# Substitutions in a nanobody against MsrB

The target is peptide methionine sulfoxide reductase MsrB: MTNRDQWQQLDEEQYRVARCGGTERPFTGKYWDHKGDGTYVCVCCRAPLFDSRHKYDSGSGWPSFWQPAEGADIAELTDTSHGMARTEVRCGNCQAHLGHVFPDGPPPTGLRYCINSASLDFSPRGG

The starting binder is a 125-residue nanobody: EVQLVESGGRLVRTGGSLRLSCAASGYTSSRYTMGWFRQAPGKEREVVAAIIGGDGFLFYADSVKGRFTISRDNAKNTVYLQMNSLKPEDTAVYYCARKIGSRDKSSSSDYKFYWGQGTQVTVSS

Folding the sequences together gives this model.
């Protein structure tokens, strides 16, 4: 299985965000208000990235997590594209753009992983 | 409970300008989103502009980018939408909205918006 075959199954918005680095509109993605119990996986390669138990309502309009899932491979890069430094996060397995991490999150980490729903799929626990 | 009151909607000509205001009452967390949504007849409500989170990241829909400016006055607990170069397709009911975030990491949040009553903006050709 090649990364190109996986990516050919993405819809236009998923491709624009995960492969081209775009940002989904706030409050439009399928996971910003999602309450399901399970694991959020990379839409491109299905690697586990975030756990619902770390999800919280940041008020931002995007799904927010205070840490990655245990064992998740998350790459972090400096992004200055909007006139201020932000830390971009990508899937460490396939480099899909996920979103950004900010130091304004809740305890215990103080971090907010602000992630595009278009970069995620959801795998329910026990299902 | 947060209450939101919009004002400023009216009839204007194409190319004109208009400023909407939204005053809020009630005590809110610094981790909230404030924004403007609109609903044209026969269409779904869409986000127009928002101030996102405590860091104040600004979002604009592509259709209004460069023409509309969102701003806030925290002392008055008020958010504004400055609308310039108005077009007939901007005709809609404009709603002020707030989404309050949680400092609690619980998954039991209801993800609820608070909405104003709406203010009509009509742009004549």

The site on MsrB consists mostly of loops. It includes Arg25 to Phe27, Trp32 to Lys35, Lys55 to Ser60, Trp62, Met84 and Asp104 to Pro107, with Phe102 and Arg112 contributed by strands. Numbering runs sequentially along each chain and follows no antibody scheme.

All structures and binding effects here are computed and would need checking by experiment. Each candidate is made from the current lead, the best design so far, and compared with it.

## G53A

Problem: Binder Gly53 lies in CDR2. Its contacts are unknown because the starting design has no reliable bound model. Is G53A a substitution I would regret ordering?

Solution: No, it improves predicted binding and is carried forward. The complex now has a defined arrangement, with Ala53 grazing target Ser58, Gly59, Ser60 and Arg112. Alanine may steady the loop while adding only a methyl group.

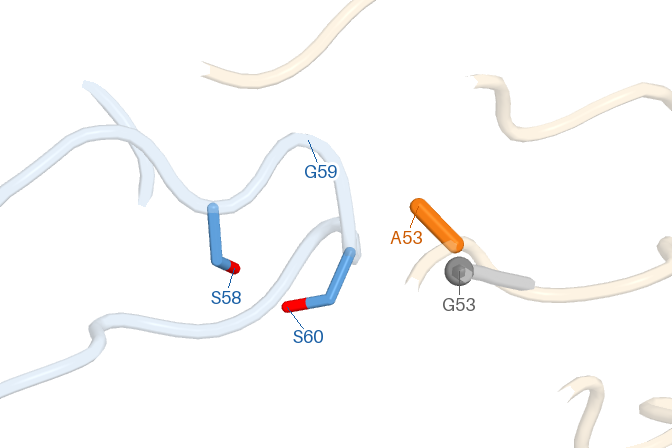
G53A is shown beside target Ser58, Gly59 and Ser60, with the old side chain gray, the new one orange and target residues blue. These views use one predicted model apiece and draw its polar contacts as dashes; the text counts only contacts that most of the models share.

## G101Q

Problem: Binder Gly101, in CDR3, lightly touches target Asp57, Ser58 and Gly59. Which label fits G101Q: beneficial, detrimental or neutral?

Solution: Strongly detrimental in the prediction, so Gly101 stays. The binder can no longer be placed reliably. This turn may need glycine's small size or backbone freedom.

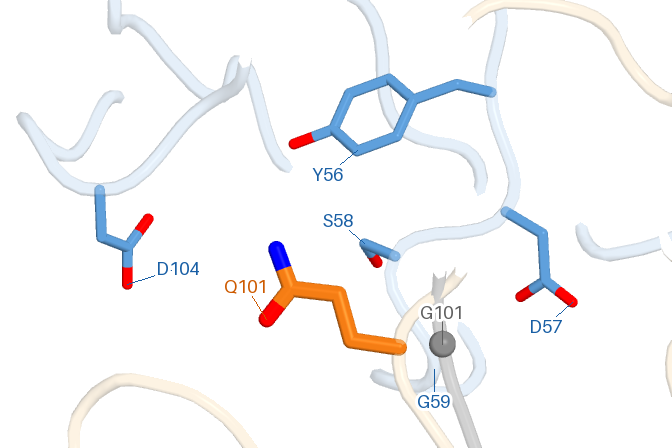
G101Q is shown with target Tyr56 to Gly59 and Asp104.

## S109I

Problem: Binder Ser109, in CDR3, rests against target Asp57 and hydrogen-bonds to it. Can the S109I candidate out-bind the current lead?

Solution: No, it is predicted to fall far short and is dropped. No dependable complex emerges. Isoleucine has no hydroxyl for the hydrogen bond and probably crowds the carboxylate with nonpolar bulk.

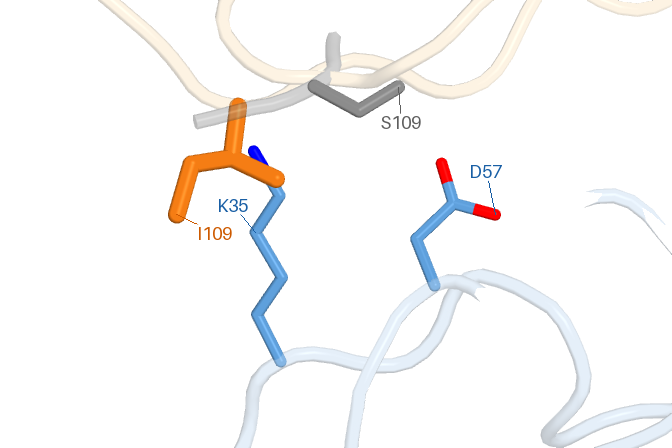
S109I is laid onto the earlier pose, beside target Lys35 and Asp57.

## Y111W

Problem: Binder Tyr111, in CDR3, lies against target Trp32, Asp33, Lys35 and Asp57. How does Y111W compare with the current lead?

Solution: It is expected to underperform, so tyrosine stays. The candidate's placement is uncertain. The larger indole may fit poorly among charged residues that suit a ring tipped with a hydroxyl.

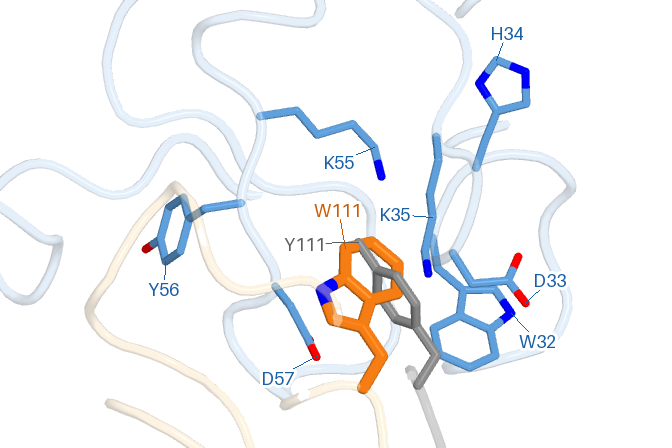
Y111W is shown among target Trp32 to Lys35 and Lys55 to Asp57.

## I52F/S107N

Problem: Binder Ile52, in CDR2, nestles against target Pro26, Ser60 and Trp62, while Ser107 in CDR3 has no lasting contact. Does I52F/S107N favor or disfavor complex formation?

Solution: Formation is strongly disfavored in the prediction, and neither substitution is kept. No convincing bound arrangement remains. Phenylalanine may overfill the space around position 52, but its effect cannot be separated from that of S107N.

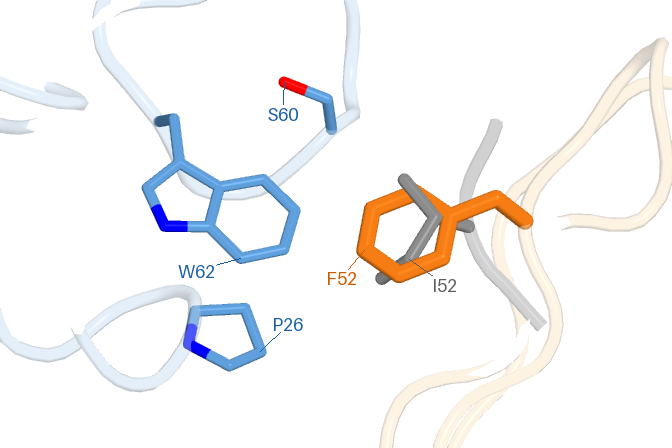
I52F is overlaid on the earlier pose, with target Pro26, Ser60 and Trp62.

## D104F

Problem: The binder's Asp104, in CDR3, makes no consistent contact with the target. Would I regret ordering D104F?

Solution: Probably; predicted binding gets much worse, and the lead stands. The complex becomes poorly defined, which the contacts do not explain. An effect on the shape of CDR3 is one possibility.

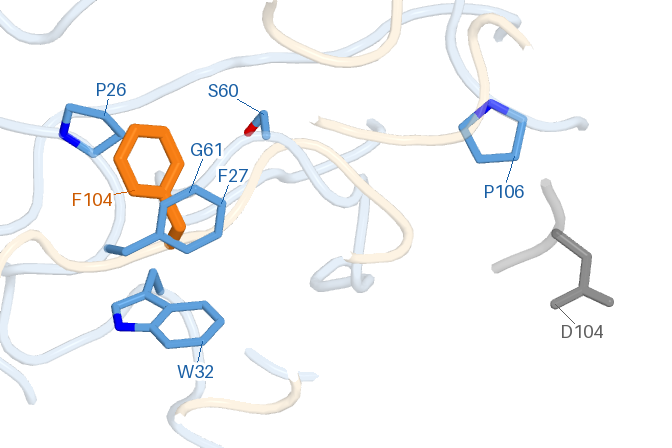
D104F is laid onto the earlier pose, with target residues including Phe27, Trp32 and Pro106.

## K105V

Problem: Binder Lys105, in CDR3, leans on target Trp66 and Pro108. Is K105V beneficial, detrimental or neutral?

Solution: It is computed to be highly detrimental and is set aside. The model settles on no clear placement. Short, branched valine may lack lysine's reach or distort the loop.

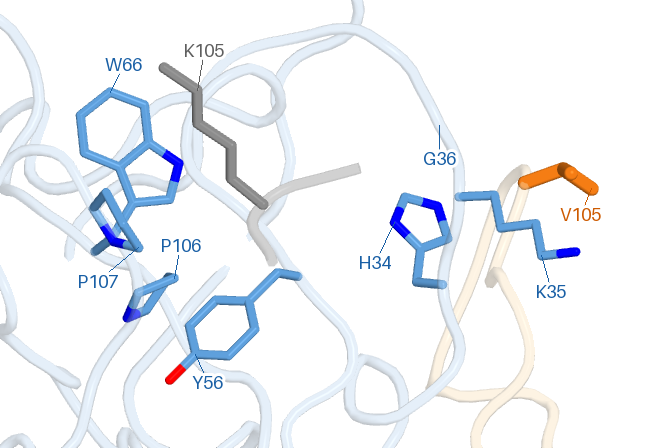
K105V is superimposed on the earlier pose, with target residues including Tyr56, Trp66 and Pro107.

## S102M

Problem: Binder Ser102, in CDR3, forms a backbone-to-backbone hydrogen bond with target Asp57. Can S102M out-bind the current lead?

Solution: No, its predicted binding is far weaker, so serine remains. No trustworthy pose is found. Methionine has the same backbone groups, but its longer side chain may keep them from approaching the target.

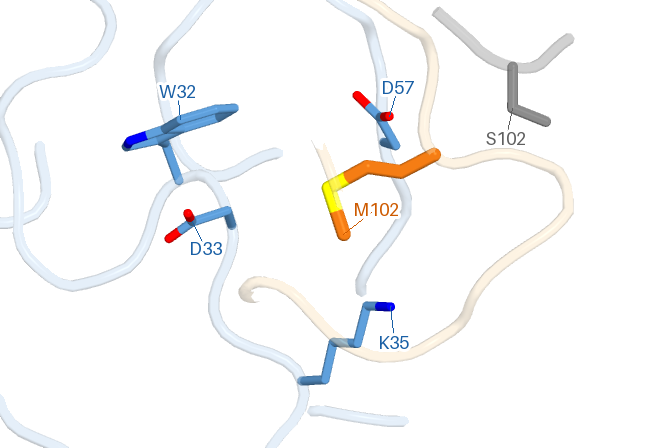
S102M is laid onto the earlier pose, near target Trp32, Asp33, Lys35 and Asp57.

## Y111R

Problem: Binder Tyr111 contacts target Trp32, Lys35 and two acids, Asp33 and Asp57. How does Y111R fare against the current lead?

Solution: It is predicted to underperform and is not kept. Its bound position is unresolved. Since tryptophan also does worse, the site seems to prefer tyrosine's particular shape and hydroxyl over either a positive charge or a larger ring.

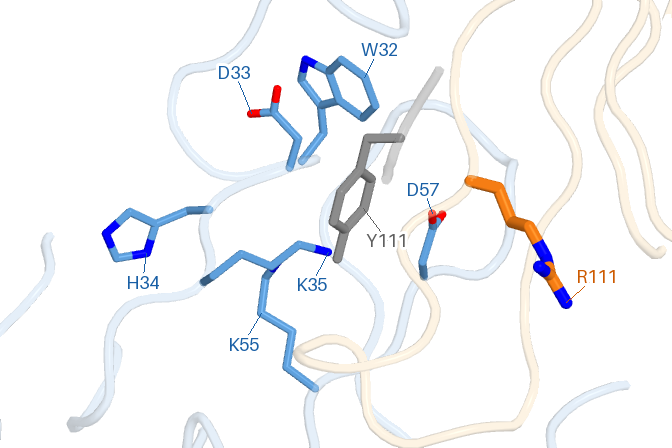
Y111R is shown with target Trp32 to Lys35, Lys55 and Asp57.

## I52F/I100N

Problem: Binder Ile52 sits against target Pro26, Ser60 and Trp62, and Ile100 in CDR3 brushes target Asp57 and Gly59. Is complex formation favored or disfavored by I52F/I100N?

Solution: It is heavily disfavored in the model, and the lead is unchanged. No reliable interface forms. Both pairs containing I52F do badly, which casts suspicion on phenylalanine, although neither isolates it.

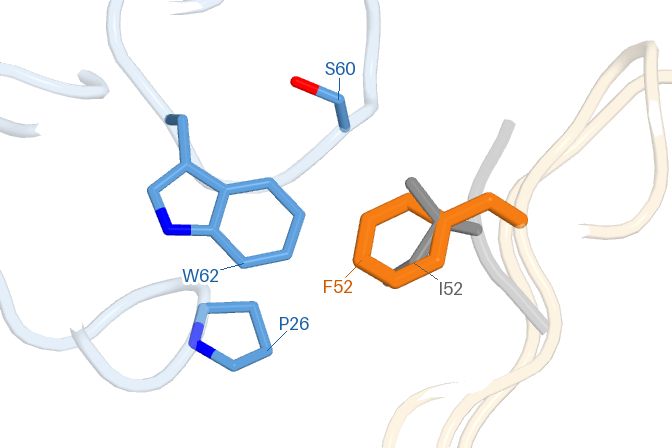
I52F is placed on the earlier pose, beside target Pro26, Ser60 and Trp62.

## K99S

Problem: Binder Lys99, in CDR3, lies along target Phe27 and Gly59 and forms a salt bridge with target Asp57. Is K99S an order I would regret?

Solution: Probably; computed binding is much worse, so lysine stays. The candidate lacks a credible pose. Serine is short and uncharged, so it likely gives up both the packing and the salt bridge.

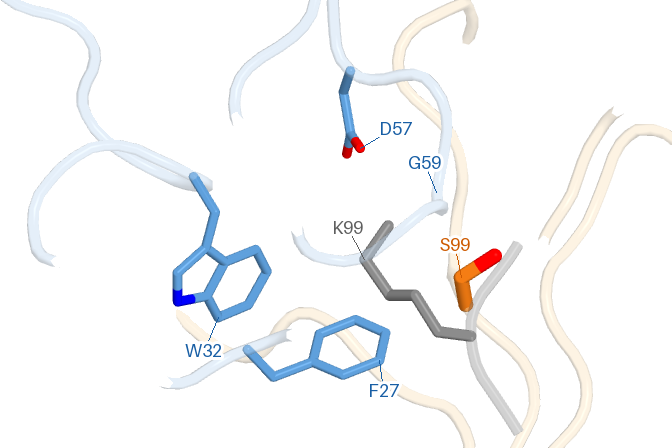
K99S is shown with target Phe27, Trp32, Asp57 and Gly59.

## I100D

Problem: Binder Ile100 makes only glancing contact with target Asp57 and Gly59. Which label suits I100D: beneficial, detrimental or neutral?

Solution: Beneficial, by prediction, and this candidate becomes the current lead. Asp100 touches the same residues just as lightly, while binder Arg31 now sits near the like-charged target Arg112. These contacts do not explain the gain. A polar residue may simply suit a position with so little packing against the target.

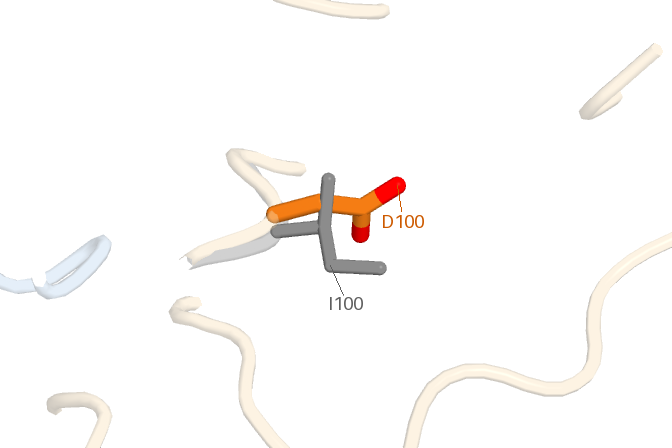
I100D is shown with no target residue close enough to be drawn.

## F59R

Problem: Binder Phe59, in CDR2, rests on target Arg25 and Pro26. Can the F59R candidate out-bind the current lead?

Solution: No, it falls far short in the prediction and is discarded. Its docking is uncertain. The substitution removes a ring suited to proline packing and probably brings a repelling charge toward target Arg25.

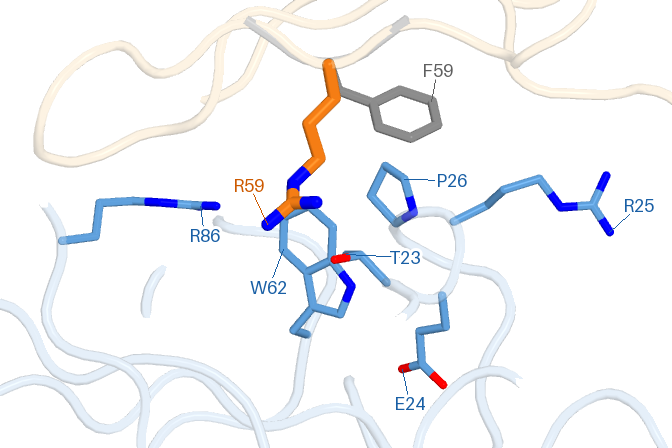
F59R is overlaid on the earlier pose, with target Thr23 to Pro26, Trp62 and Arg86.

## R103Y

Problem: Binder Arg103, in CDR3, just reaches target Pro106. How does R103Y affect the binder relative to the current lead?

Solution: It is expected to outperform the lead and replaces it. Tyr103 packs against target Tyr56, Gly105, Pro106 and Pro107 and hydrogen-bonds to the backbone of target Asp104. A flat aromatic ring likely suits this proline-rich surface.

Nearby contacts shift too. Binder Ser106 gains a hydrogen bond to the backbone of target His34 and bonds to target Lys55, including backbone to backbone. Binder Lys105 loses its packing against target Trp66, Pro106 and Pro108, so lost packing alone may not account for the K105V result.

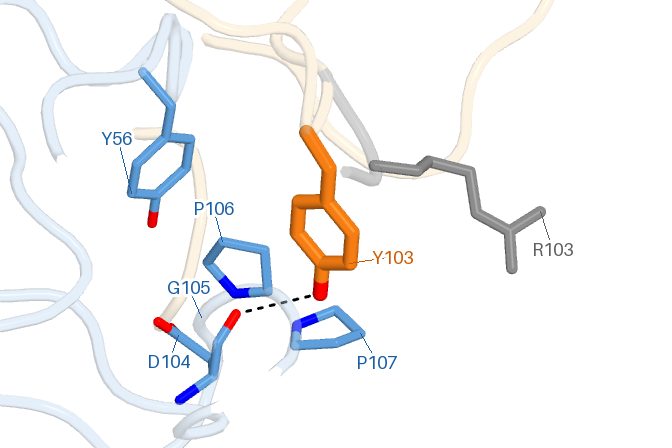
R103Y is shown with target Tyr56 and Asp104 to Pro107.

## I52R

Problem: Binder Ile52 fits against target Pro26, Ser60 and Trp62. Does I52R favor or disfavor formation of the complex?

Solution: It strongly disfavors predicted formation, so isoleucine is retained. No well-defined complex results. Together with the phenylalanine pairs, this suggests that the largely nonpolar patch needs a compact hydrophobic side chain.

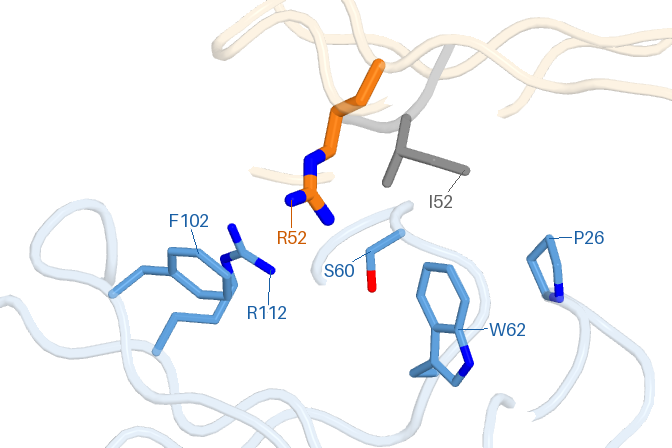
I52R is laid onto the earlier pose, with target Pro26, Ser60, Trp62, Phe102 and Arg112.

## G101F

Problem: Binder Gly101 skims target Asp57, Ser58 and Gly59. As far as binding goes, would I regret ordering G101F?

Solution: Probably; modelled binding is much worse, and glycine stays. Phe101 does pack against target Tyr56 and Ser58, but binder Tyr103 loses its packing against target Pro107. As with glutamine, the added side chain may disturb the loop at a cost that new contacts cannot repay.

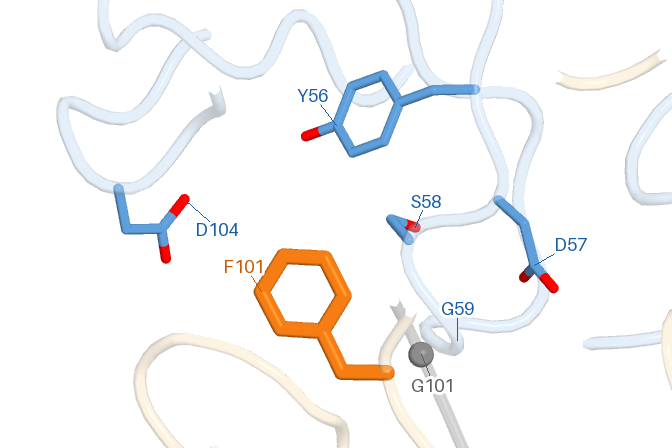
G101F is shown beside target Tyr56 to Gly59 and Asp104.

## F57S/F113L

Problem: Binder Phe57, in CDR2, contacts target His82, and Phe113 in CDR3 lies against target Phe27 and Trp32. Is F57S/F113L beneficial, detrimental or neutral?

Solution: Beneficial in the prediction, and both substitutions are carried forward. Ser57 has no persistent target contact, and Leu113 keeps only target Phe27. Binder framework residue Phe37 now also meets target Phe27, binder Lys99 reaches target Trp32, and binder Arg31 is no longer close to target Arg112.

Smaller side chains may let the binder settle more comfortably and ease that charge repulsion. Neither substitution can be credited alone.

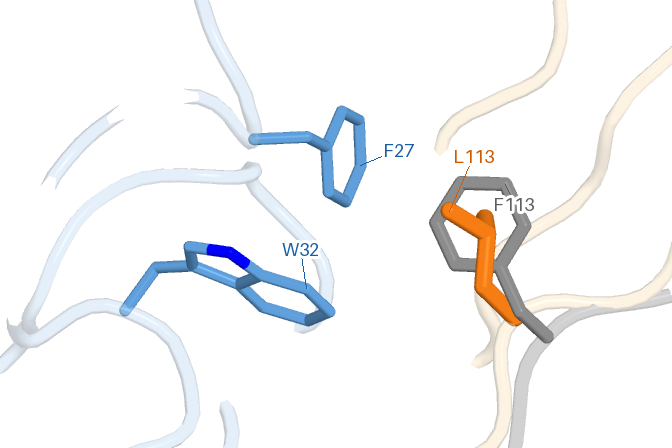
F113L is shown with target Phe27 and Trp32.

## T33S/F59W

Problem: Binder Thr33, in CDR1, touches target Phe27 and hydrogen-bonds to the backbone of target Gly59. Binder Phe59 lies on target Arg25 and Pro26. Can T33S/F59W out-bind the current lead?

Solution: No, it is predicted to fall short, and neither substitution is kept. Ser33 and Trp59 retain the same contacts, while binder Ser106 loses its packing against target Tyr56. The binder may shift a little, but the contacts do not show which substitution is responsible.

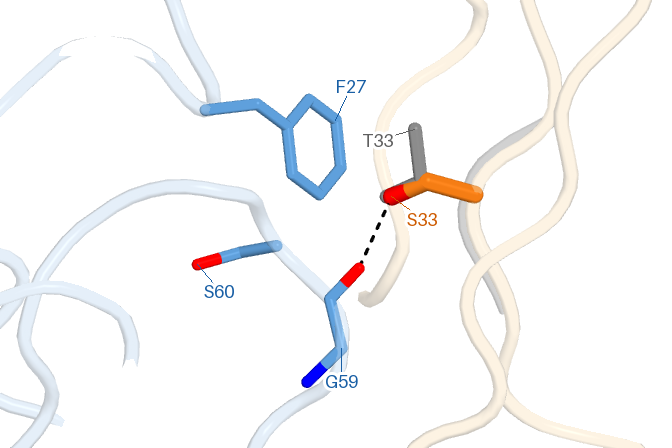
T33S is shown with target Phe27, Gly59 and Ser60.

## The resulting design

The best design overall carries G53A/F57S/I100D/R103Y/F113L. It is predicted to bind far better than the start, and its interface is modelled with confidence.

Its sequence is: EVQLVESGGRLVRTGGSLRLSCAASGYTSSRYTMGWFRQAPGKEREVVAAIIAGDGSLFYADSVKGRFTISRDNAKNTVYLQMNSLKPEDTAVYYCARKDGSYDKSSSSDYKLYWGQGTQVTVSS

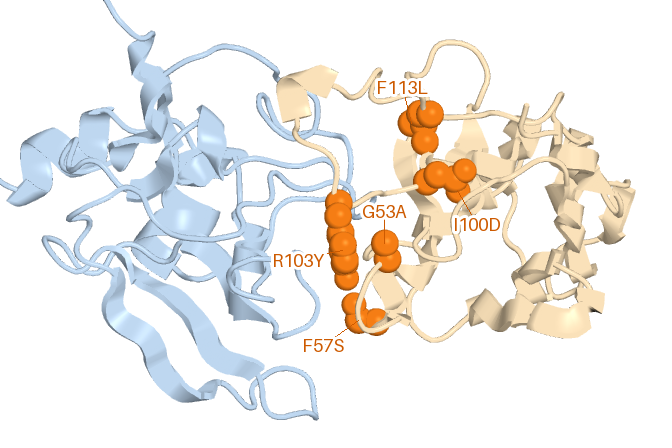
The whole final complex is shown with the target pale blue, the binder pale orange and the side chains that differ from the start as orange spheres.

## What MsrB wants from a binder

The predictions favor a CDR3 that surrounds target Asp57. Binder Lys99 supplies a salt bridge, the small Ser102 and Ser109 supply hydrogen bonds, and Tyr111 packs alongside while hydrogen-bonding to target Lys55. Binder Ser106 extends this polar network to target His34 and Lys55. Tyrosine at binder position 103 covers target Gly105 to Pro107 and, like binder Arg31, bonds to the backbone of target Asp104.

Around target Arg25 to Phe27, the predictions favor well-fitted, mostly nonpolar packing. Binder Val47, Ile52 and Phe59 gather at target Pro26, while binder Thr33, Phe37, Lys99 and Leu113 meet target Phe27. Elsewhere in the binder they favor alanine at 53, aspartate at 100, glycine at 101, and Ser57 paired with Leu113.

They argue against bulk at binder positions 101, 102 and 109, arginine at 52 or 59, serine at 99, and tryptophan or arginine at 111. Hydrophobic substitutions at binder positions 104 and 105 also fare badly, so a loop residue can matter even when it lies outside the final interface.